# Exploring a minibinder for a FecI-like sigma-24 factor

The target is a FecI-like sigma-24 factor from Oceanibaculum: MPRPFQDELVDVIPHLQAFARMLCRDEDRAKDLTQDAVLRALKAQDKFQMGTNFKAWMFTILRNIFYDQLRQRRFEMEPIDDRALSQSTPAVQEVKLHVRDFDRAFQTLTPDQREVLILVGASGFSYEDAAEICGCAVGTIKSRVSRARAELAQVMEARERPAARSQAA

The starting design is an 85-residue minibinder: EEDEEDEEEDEEIEELKEEYKELQKELNDLVVKKGDVDALLYFLFYQVAIMKQNGIKYKDADDPSKEELEALIEFIKKQIEELKQ

A model of the two together, with the target as the first chain:
């Protein structure tokens, strides 16, 4: 039995916030993106096709807002906002250090590589849903995930062995 | 001709893939409930580390080995347990 639009929307909001935080790594911008996506969804709720993936539809809206903002400003934003990782519980300091190093490596990827890792690796979307969200072929998603993971493995290996970086290249 | 051993291993891998998908969904739900996106980033980091430990299969992003799936499942279960505390 299909659920009311507003119930689906409320259930997806925390997932949108997580996605936005991973995309922009700036809490204030992530909150603004989420709010903008919700507002746009409410204005366009008659365009949602019943029986399709509501979560994927909302992720598509948020993604489109994110890329529109990137195109408008060609971000002068600094990707080195260390505060972005301070929202978790501080009791796990060693995990925070590993996550920060990973986040720095993650930010060296292209935006399309980052988003497919988030969609498939963290959010659990199928390749088909991720392809719909990104507006590309399924084969493109698979190749981007593969390359993104390979690049992360290479960067993380170089981080683990600084003296061996020239060998890892 | 595929023999019975290959068919049984394929069924085991598919069962592990289903378990992994359910655990990914559970972890994602817990992380968003707690507002701790760092746990999702750490999970992405661990996926890359597991692939390296088991001989990276860059072209097989949708076809992990049984050993990779088992390691990912074990890690996810630990993360879920910690978040439920």
């Amino acid at each position: 039995m299909p659920r009311p639009f507003q119930d689906e929307l409320v259930d997806v909001i925390p997932h949108l916030q997580a996605f936005a935080r991973m995309l922009c790594r700036d809490e204030d911008r992530a909150k603004d993106l989420t709010q903008d996506a919700v507002l746009r969804a409410l204005k366009a709720q008659d365009k949602f096709q019943m029986g399709t993936n509501f979560k994927a539809w909302m992720f598509t809206i948020l993604r489109n807002i994110f890329y529109d903002q990137l195109r408008q400003r060609r971000f002068e934003m600094e990707p080195i906002d260390d505060r972005a990782l301070s929202q978790s519980t501080p009791a796990v300091q060693e995990v925070k250090l590993h996550v920060r190093d990973f986040d720095r490596a993650f930010q060296t990827l292209t935006p399309d590589q980052r988003e497919v890792l988030i969609l498939v690796g963290a959010s659990g979307f199928s390749y088909e849903d991720a392809a719909e969200i990104c507006g590309c072929a399924v084969g493109t998603i698979k190749s981007r995930v593969s390359r993104a993971r390979a690049e992360l493995a290479q960067v993380m290996e170089a981080r683990e062995r600084p003296a061996a970086r020239s060998q890892a290249a | 001709e595929e023999d019975e051993e290959d068919e049984e291993e394929d069924e085991e891998i598919e069962e592990l893939k289903e378990e992994y998908k359910e655990l990914q969904k559970e972890l994602n739900d817990l992380v968003v409930k707690k507002g701790d996106v760092d746990a999702l980033l750490y999970f992405l980091f661990y996926q890359v580390a597991i692939m390296k430990q088991n001989g990276i299969k860059y072209k097989d992003a949708d076809d992990p080995s049984k050993e990779e799936l088992e390691a990912l499942i074990e890690f996810i279960k630990k993360q879920i347990e910690e978040l439920k505390q």

The site on the target is mostly helical. It includes a patch around P14, H15, R21 and M22, a hydrophobic surface formed by F102, F106, L117, L152 and M156, and a stretch from V120 to G124 whose backbone is open to hydrogen bonds. Charged target residues such as R25, R149, E157 and E160 also line the site. The binder meets it mainly with its first two helices and the loop after them.

All structures and binding effects described here are computed predictions, not measurements.

## 1. V37Q + Q47Y + M51D

Would you keep the V37Q + Q47Y + M51D variant or drop it? Drop it; predicted binding suffers relative to the starting design.

In the starting binder, V37 rests against target A18, R21 and M22, Q47 hydrogen bonds to target R149 and the G121 backbone, and M51 lies against that same arginine. The variant cannot be placed reliably on the target. Making two nonpolar contacts polar while enlarging a hydrogen-bonding residue may spoil the fit of helix 2, but no single swap can be blamed.

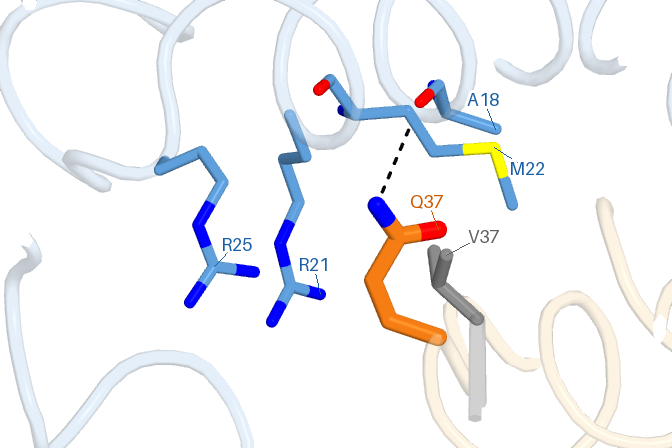
Binder V37Q near target A18, R21, M22 and R25, with the old side chain in gray, the new one in orange and target residues in blue. The close-ups each come from a single predicted structure, whose polar contacts are dashed; the description keeps to bonds found in a majority of the models.

## 2. Q24H

Is binding increased, decreased or unchanged by Q24H? Increased, according to the prediction.

On binder helix 1, Q24 hydrogen bonds to the backbone of target G121 and touches G124. H24 bonds to the backbone of both target G121 and A122, so its ring may present polar atoms in a geometry that suits this stretch. Binder N28 also gains a bond to the target A122 backbone, and binder K52 forms a salt bridge with target E160. Q24H is carried forward.

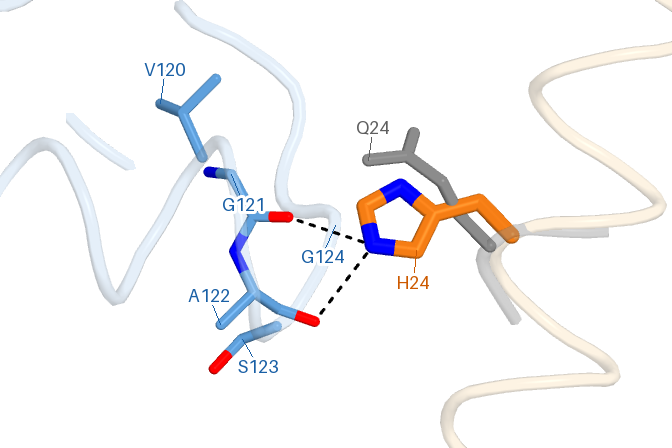
Binder Q24H beside the target stretch from V120 to G124.

## 3. N28P

Is predicted binding lower or higher after N28P? Lower.

Binder N28 hydrogen bonds to target H15 and the A122 backbone, whereas proline only leans on target S123. Binder H24 trades its bond to target A122 for one to V120, and binder G35 loses a backbone bond to target R21. Proline cannot donate a hydrogen bond and tends to distort helices, which may explain why the disturbance spreads. N28 stays.

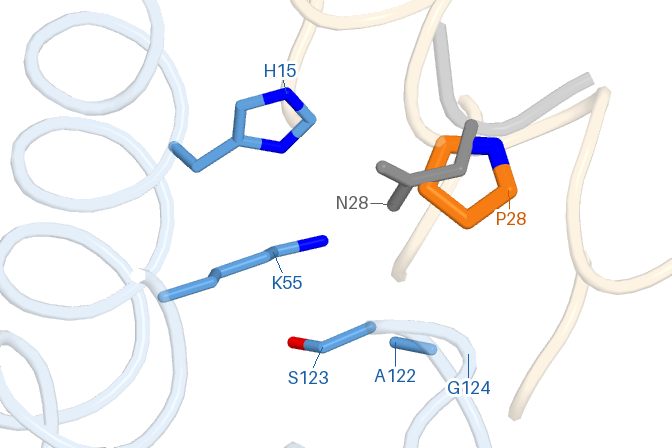
Binder N28P with target H15, K55, A122, S123 and G124.

## 4. H24D

Is the H24D variant a poorer binder than the best design so far? Yes, it is predicted to be far poorer.

Binder H24 bonds to the target backbone at G121 and A122; with aspartate, no dependable bound arrangement emerges. Glutamine and histidine can both donate hydrogen bonds to backbone carbonyls. Charged aspartate cannot, and it is probably costly to bury beside them. H24 stays.

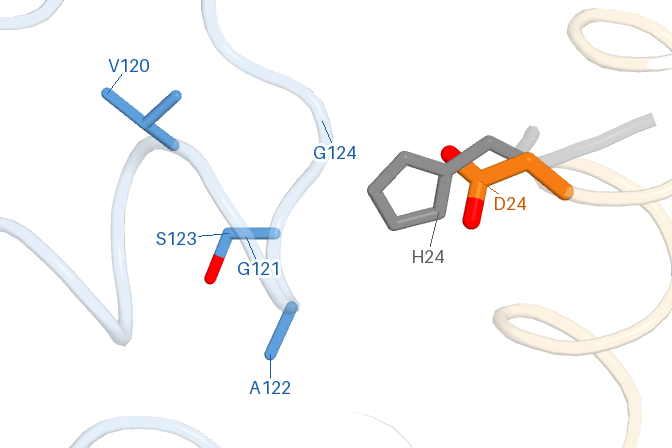
Binder H24D with target G121, A122 and their neighbours.

## 5. G35R

Is the G35R variant likely to gain or lose affinity? It is expected to lose affinity.

G35 sits in the loop between binder helices 1 and 2, where its backbone bonds to target R21. Arginine preserves that bond and adds one to target Q17, but brings its positive charge close to R21. Repulsion, or the loss of glycine's backbone freedom, may outweigh the added bond. The swap is set aside.

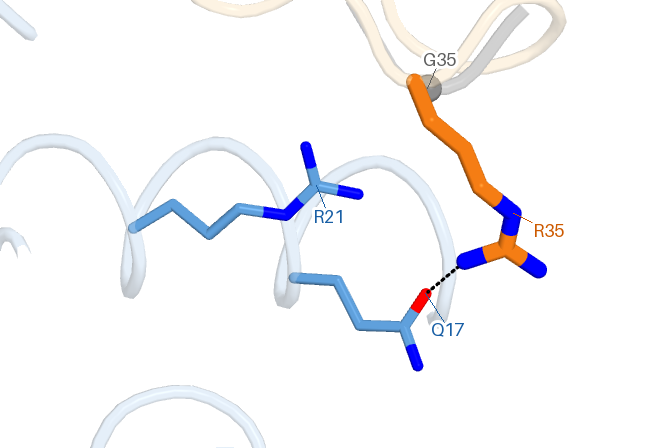
Binder G35R with target Q17 and R21.

## 6. H24N + L44V + F45D

Would you keep or drop H24N + L44V + F45D? Drop it; modelled binding suffers badly.

Before the swaps, binder H24 bonds to the target backbone, L44 contacts target F102, G121 and A122, and F45 meets target H98, F102 and M156. The variant's placement is too uncertain to describe new contacts. Putting aspartate against a largely hydrophobic surface is a plausible cause, though shortening the side chains at 24 and 44 could also contribute.

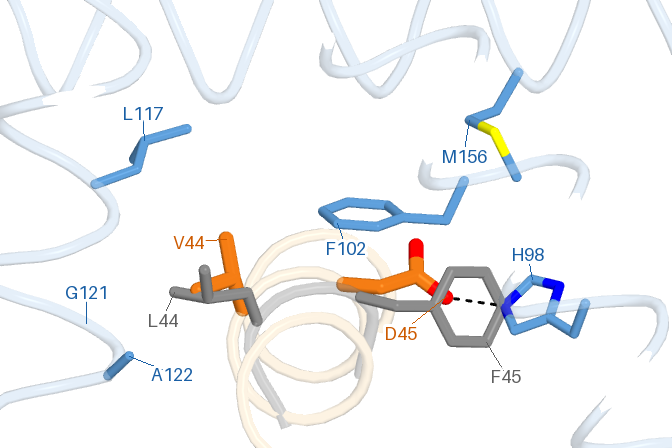
Binder L44V + F45D with target H98, F102, L117, G121, A122 and M156.

## 7. A61F

Does A61F increase binding, decrease it or leave it unchanged? It decreases predicted binding.

In the loop after binder helix 2, A61 touches target V145 and bonds through its backbone to target Y127. Phenylalanine gives up both contacts and lies against target R149 instead. The ring may be too bulky for the loop to sit as before. A61 stays.

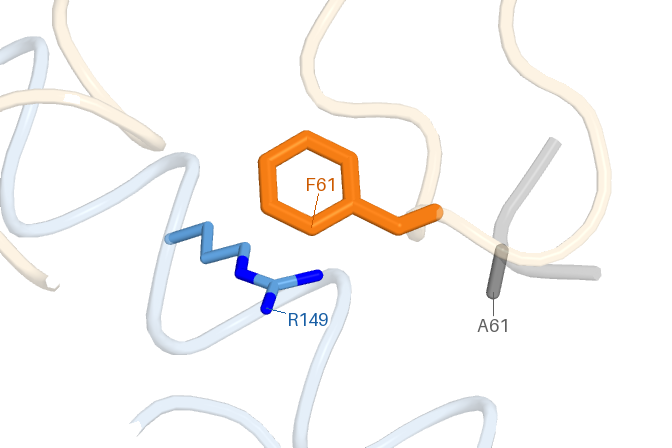
Binder A61F near target R149, with the old binder laid onto the new pose.

## 8. H24Y + V37D + K52L

Is binding lower or higher after H24Y + V37D + K52L? Much lower, in the prediction.

The swaps replace binder H24, which bonds to the target backbone, V37, which nestles against target A18, R21 and M22, and K52, which pairs with target E160. No convincing complex results. Tyrosine may crowd the backbone, aspartate may suit a packing position poorly, and leucine cannot form a salt bridge, but their shares of the loss are unknown. None is kept.

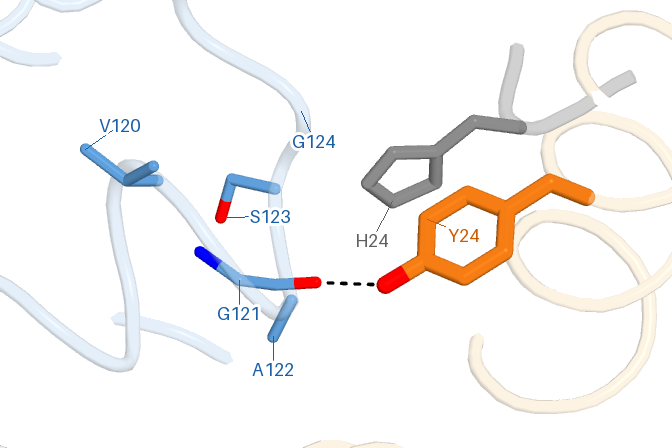
Binder H24Y beside target V120 through G124.

## 9. Q47N

Does Q47N make a poorer binder than the best design so far? Yes, predicted binding is far weaker.

From helix 2, binder Q47 hydrogen bonds to both target R149 and the G121 backbone. Asparagine has the same amide on a side chain one carbon shorter, yet the variant finds no well-defined position on the target. This suggests that reach matters as well as polarity. Q47 stays.

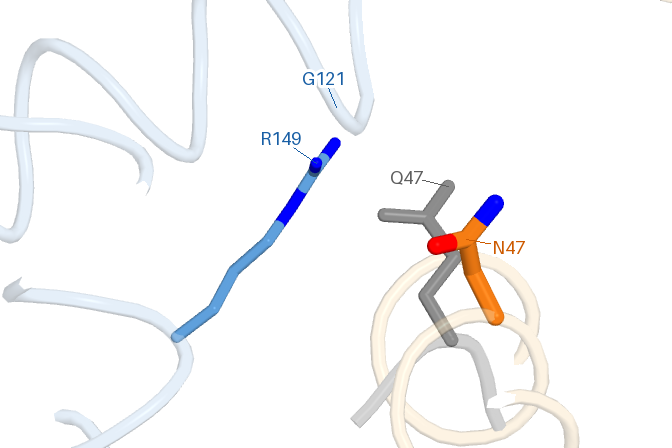
Binder Q47N with target G121 and R149.

## 10. V32A

Should V32A be expected to gain or lose affinity? It is predicted to gain affinity.

On binder helix 1, both valine and alanine touch target P14 and H15. Farther away, binder L44 picks up target L117 and lets go of A122. A smaller side chain might let the helices settle differently, but the contacts do not clearly explain the gain. V32A joins Q24H in the best design so far.

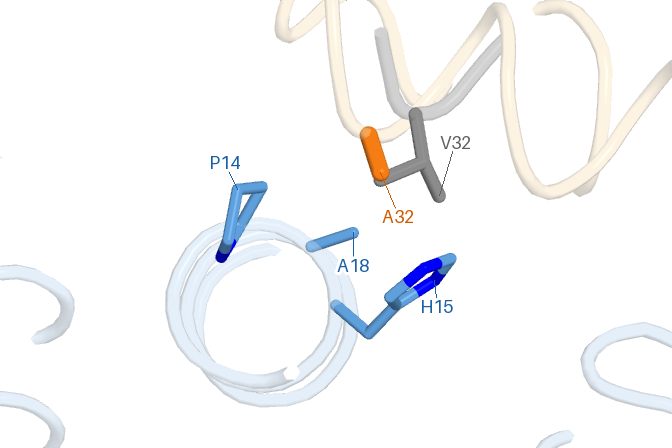
Binder V32A with target P14, H15 and A18.

## 11. A32L + L44V + V48I

Is A32L + L44V + V48I a variant to keep or to drop? Drop it; computed binding falls sharply.

Binder L32 retains target H15 but loses P14. V44 exchanges target F106 for F102 and A122, while I48 adds target R149 to its neighbours. Elsewhere, binder G35 loses its bond to target R21, and binder N28 and L40 lose some packing. Extra bulk at 32 or shorter reach at 44 may shift the binder, though the effects cannot be separated.

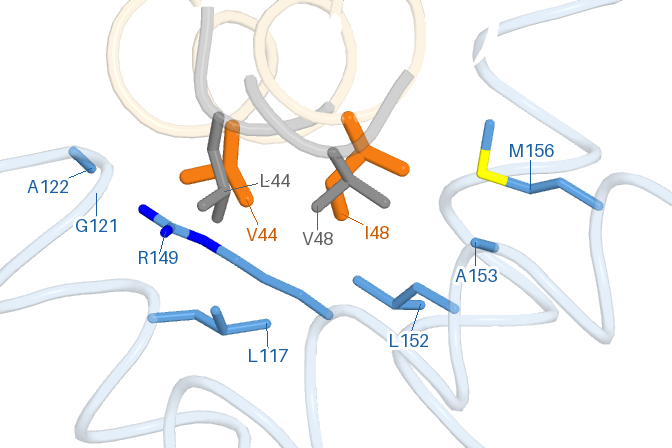
Binder L44V + V48I with target L117, G121, A122, R149, L152, A153 and M156.

## 12. L44I

With L44I, is binding increased, decreased or unchanged? Predicted binding is essentially unchanged.

On binder helix 2, isoleucine keeps leucine's contacts with target F106 and L117, and meets I118 and A122 in place of G121. Binder D29 gains a hydrogen bond to target H15, while binder D62 loses a salt bridge to target K142. These changes appear to balance, and L44 stays.

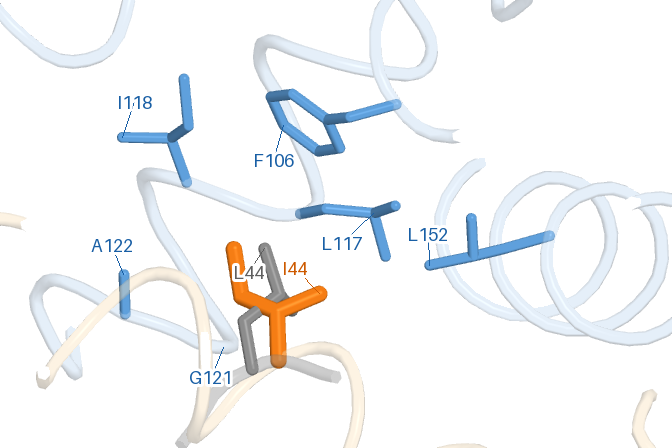
Binder L44I with target F106, L117, I118, G121, A122 and L152.

## 13. N28Y + A32V + V48I

Is modelled binding lower or higher after N28Y + A32V + V48I? Higher.

Binder Y28 gives up asparagine's bond to the target A122 backbone, but hydrogen bonds to target H15 and lays its ring against H15 and S123. The restored V32 still touches target P14 and H15, and I48 reaches target R149 as well as L152, A153 and M156. Binder D38 and L41 both engage target R25, although binder Q47 and D62 lose their links to target R149 and K142, respectively.

Broader packing may explain the gain, but it belongs to the combination. All three swaps are carried forward.

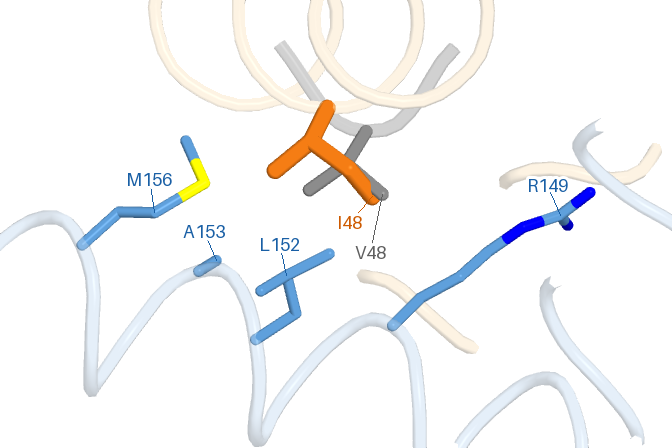
Binder V48I with target R149, L152, A153 and M156.

## 14. E9D + Y28N + D38E

Is E9D + Y28N + D38E a poorer binder than the best design so far? Yes, by a large predicted margin.

Binder position 9 has no lasting target contact in either form. N28 bonds to target H15 and the A122 backbone but lacks tyrosine's packing. E38 touches target V99 instead of forming aspartate's salt bridge with R25, and binder L41 also parts from that arginine. Losing the ring, the salt bridge or both probably matters most. The variant is dropped.

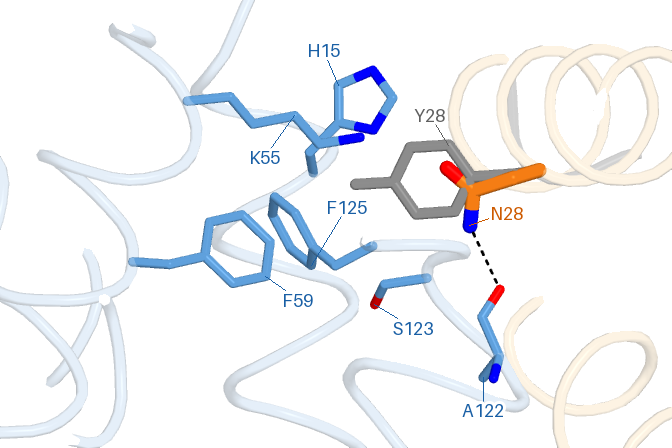
Binder Y28N with target H15, K55, F59, A122, S123 and F125.

## 15. G35D

Is G35D likely to gain or lose affinity? It is expected to lose a great deal.

Binder D35 keeps the backbone bond to target R21 and adds a salt bridge to it, but also approaches the negative target E27. Binder L41 loses contact with target R25, and binder K52 loses its pairing with target E160. Since both charges fare worse here, the loop may need glycine's flexibility, or each may be repelled by a like-charged neighbour. G35 stays.

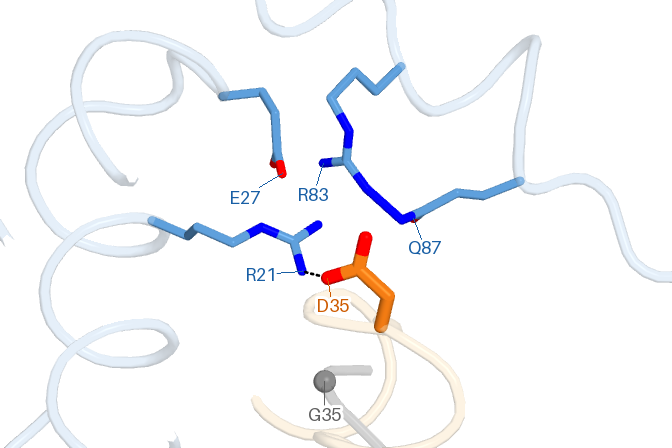
Binder G35D with target R21, E27, R83 and Q87.

## 16. L44I

Would you keep or drop L44I in the design that now carries Y28, V32 and I48? Drop it; predicted binding suffers.

Isoleucine retains target F102, L117, G121 and A122 but loses F106. Binder Y42 also loses target V95, and binder I48 loses target M156. The same swap is neutral in variant 12, so its effect seems to depend on its surroundings, perhaps including the larger I48 one helical turn away.

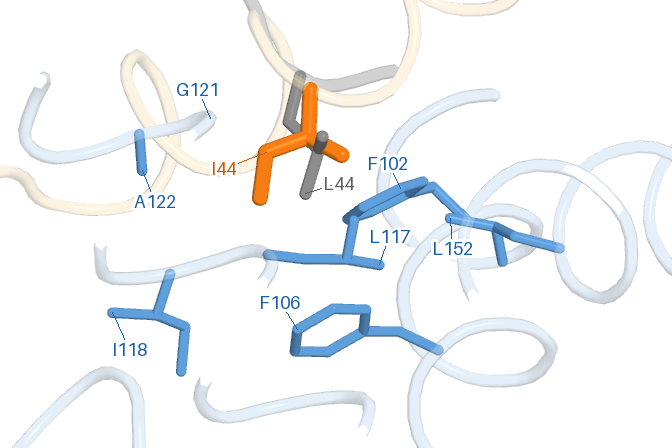
Binder L44I among target F102, F106, L117, G121 and A122.

## The best design and what the target favors

The best design overall comes from variant 13: EEDEEDEEEDEEIEELKEEYKELHKELYDLVVKKGDVDALLYFLFYQIAIMKQNGIKYKDADDPSKEELEALIEFIKKQIEELKQ

It differs from the start by Q24H + N28Y + V48I and is predicted to bind far better, with a confidently modelled interface.

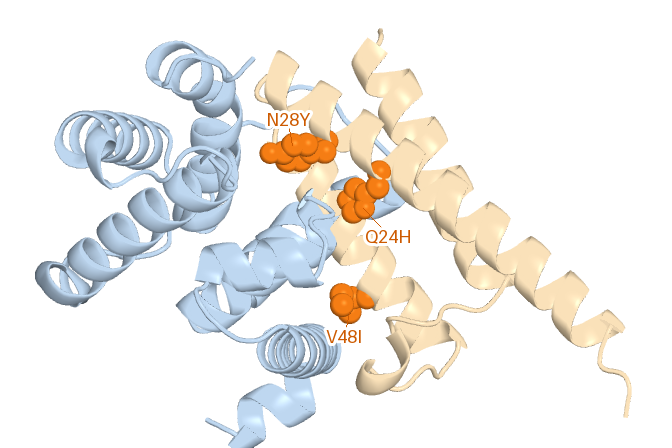
The whole final complex, with the target in pale blue, the binder in pale orange and the side chains that differ from the start as orange spheres.

The predictions favor a hydrophobic face on binder helix 2. V37, L40 and L41 gather around target M22, while L44, F45 and I48 cover the surface formed by target F102, F106, L117, L152 and M156. Leucine is the safer choice at 44, where isoleucine at best matches it.

Around that face, the favored side chains combine hydrogen bonding with suitable shape and reach: histidine at binder position 24 and glutamine at 47 for the target backbone at A122 and G121. Binder Y28 against target H15, I48 beside target R149, and the salt bridges from binder D38 and K52 to target R25 and E160 also feature, though their support comes from combined swaps. Small residues suit binder positions 32 (alanine or valine), 35 (glycine) and 61 (alanine).

In the binder, the predictions argue against aspartate at 24, proline at 28, either charge at 35, a shorter amide at 47 and a bulky ring at 61. Less directly, they discourage polar or charged residues on the hydrophobic face. An added hydrogen bond or salt bridge is not enough to improve predicted binding, so judge each one together with the charges and packing around it.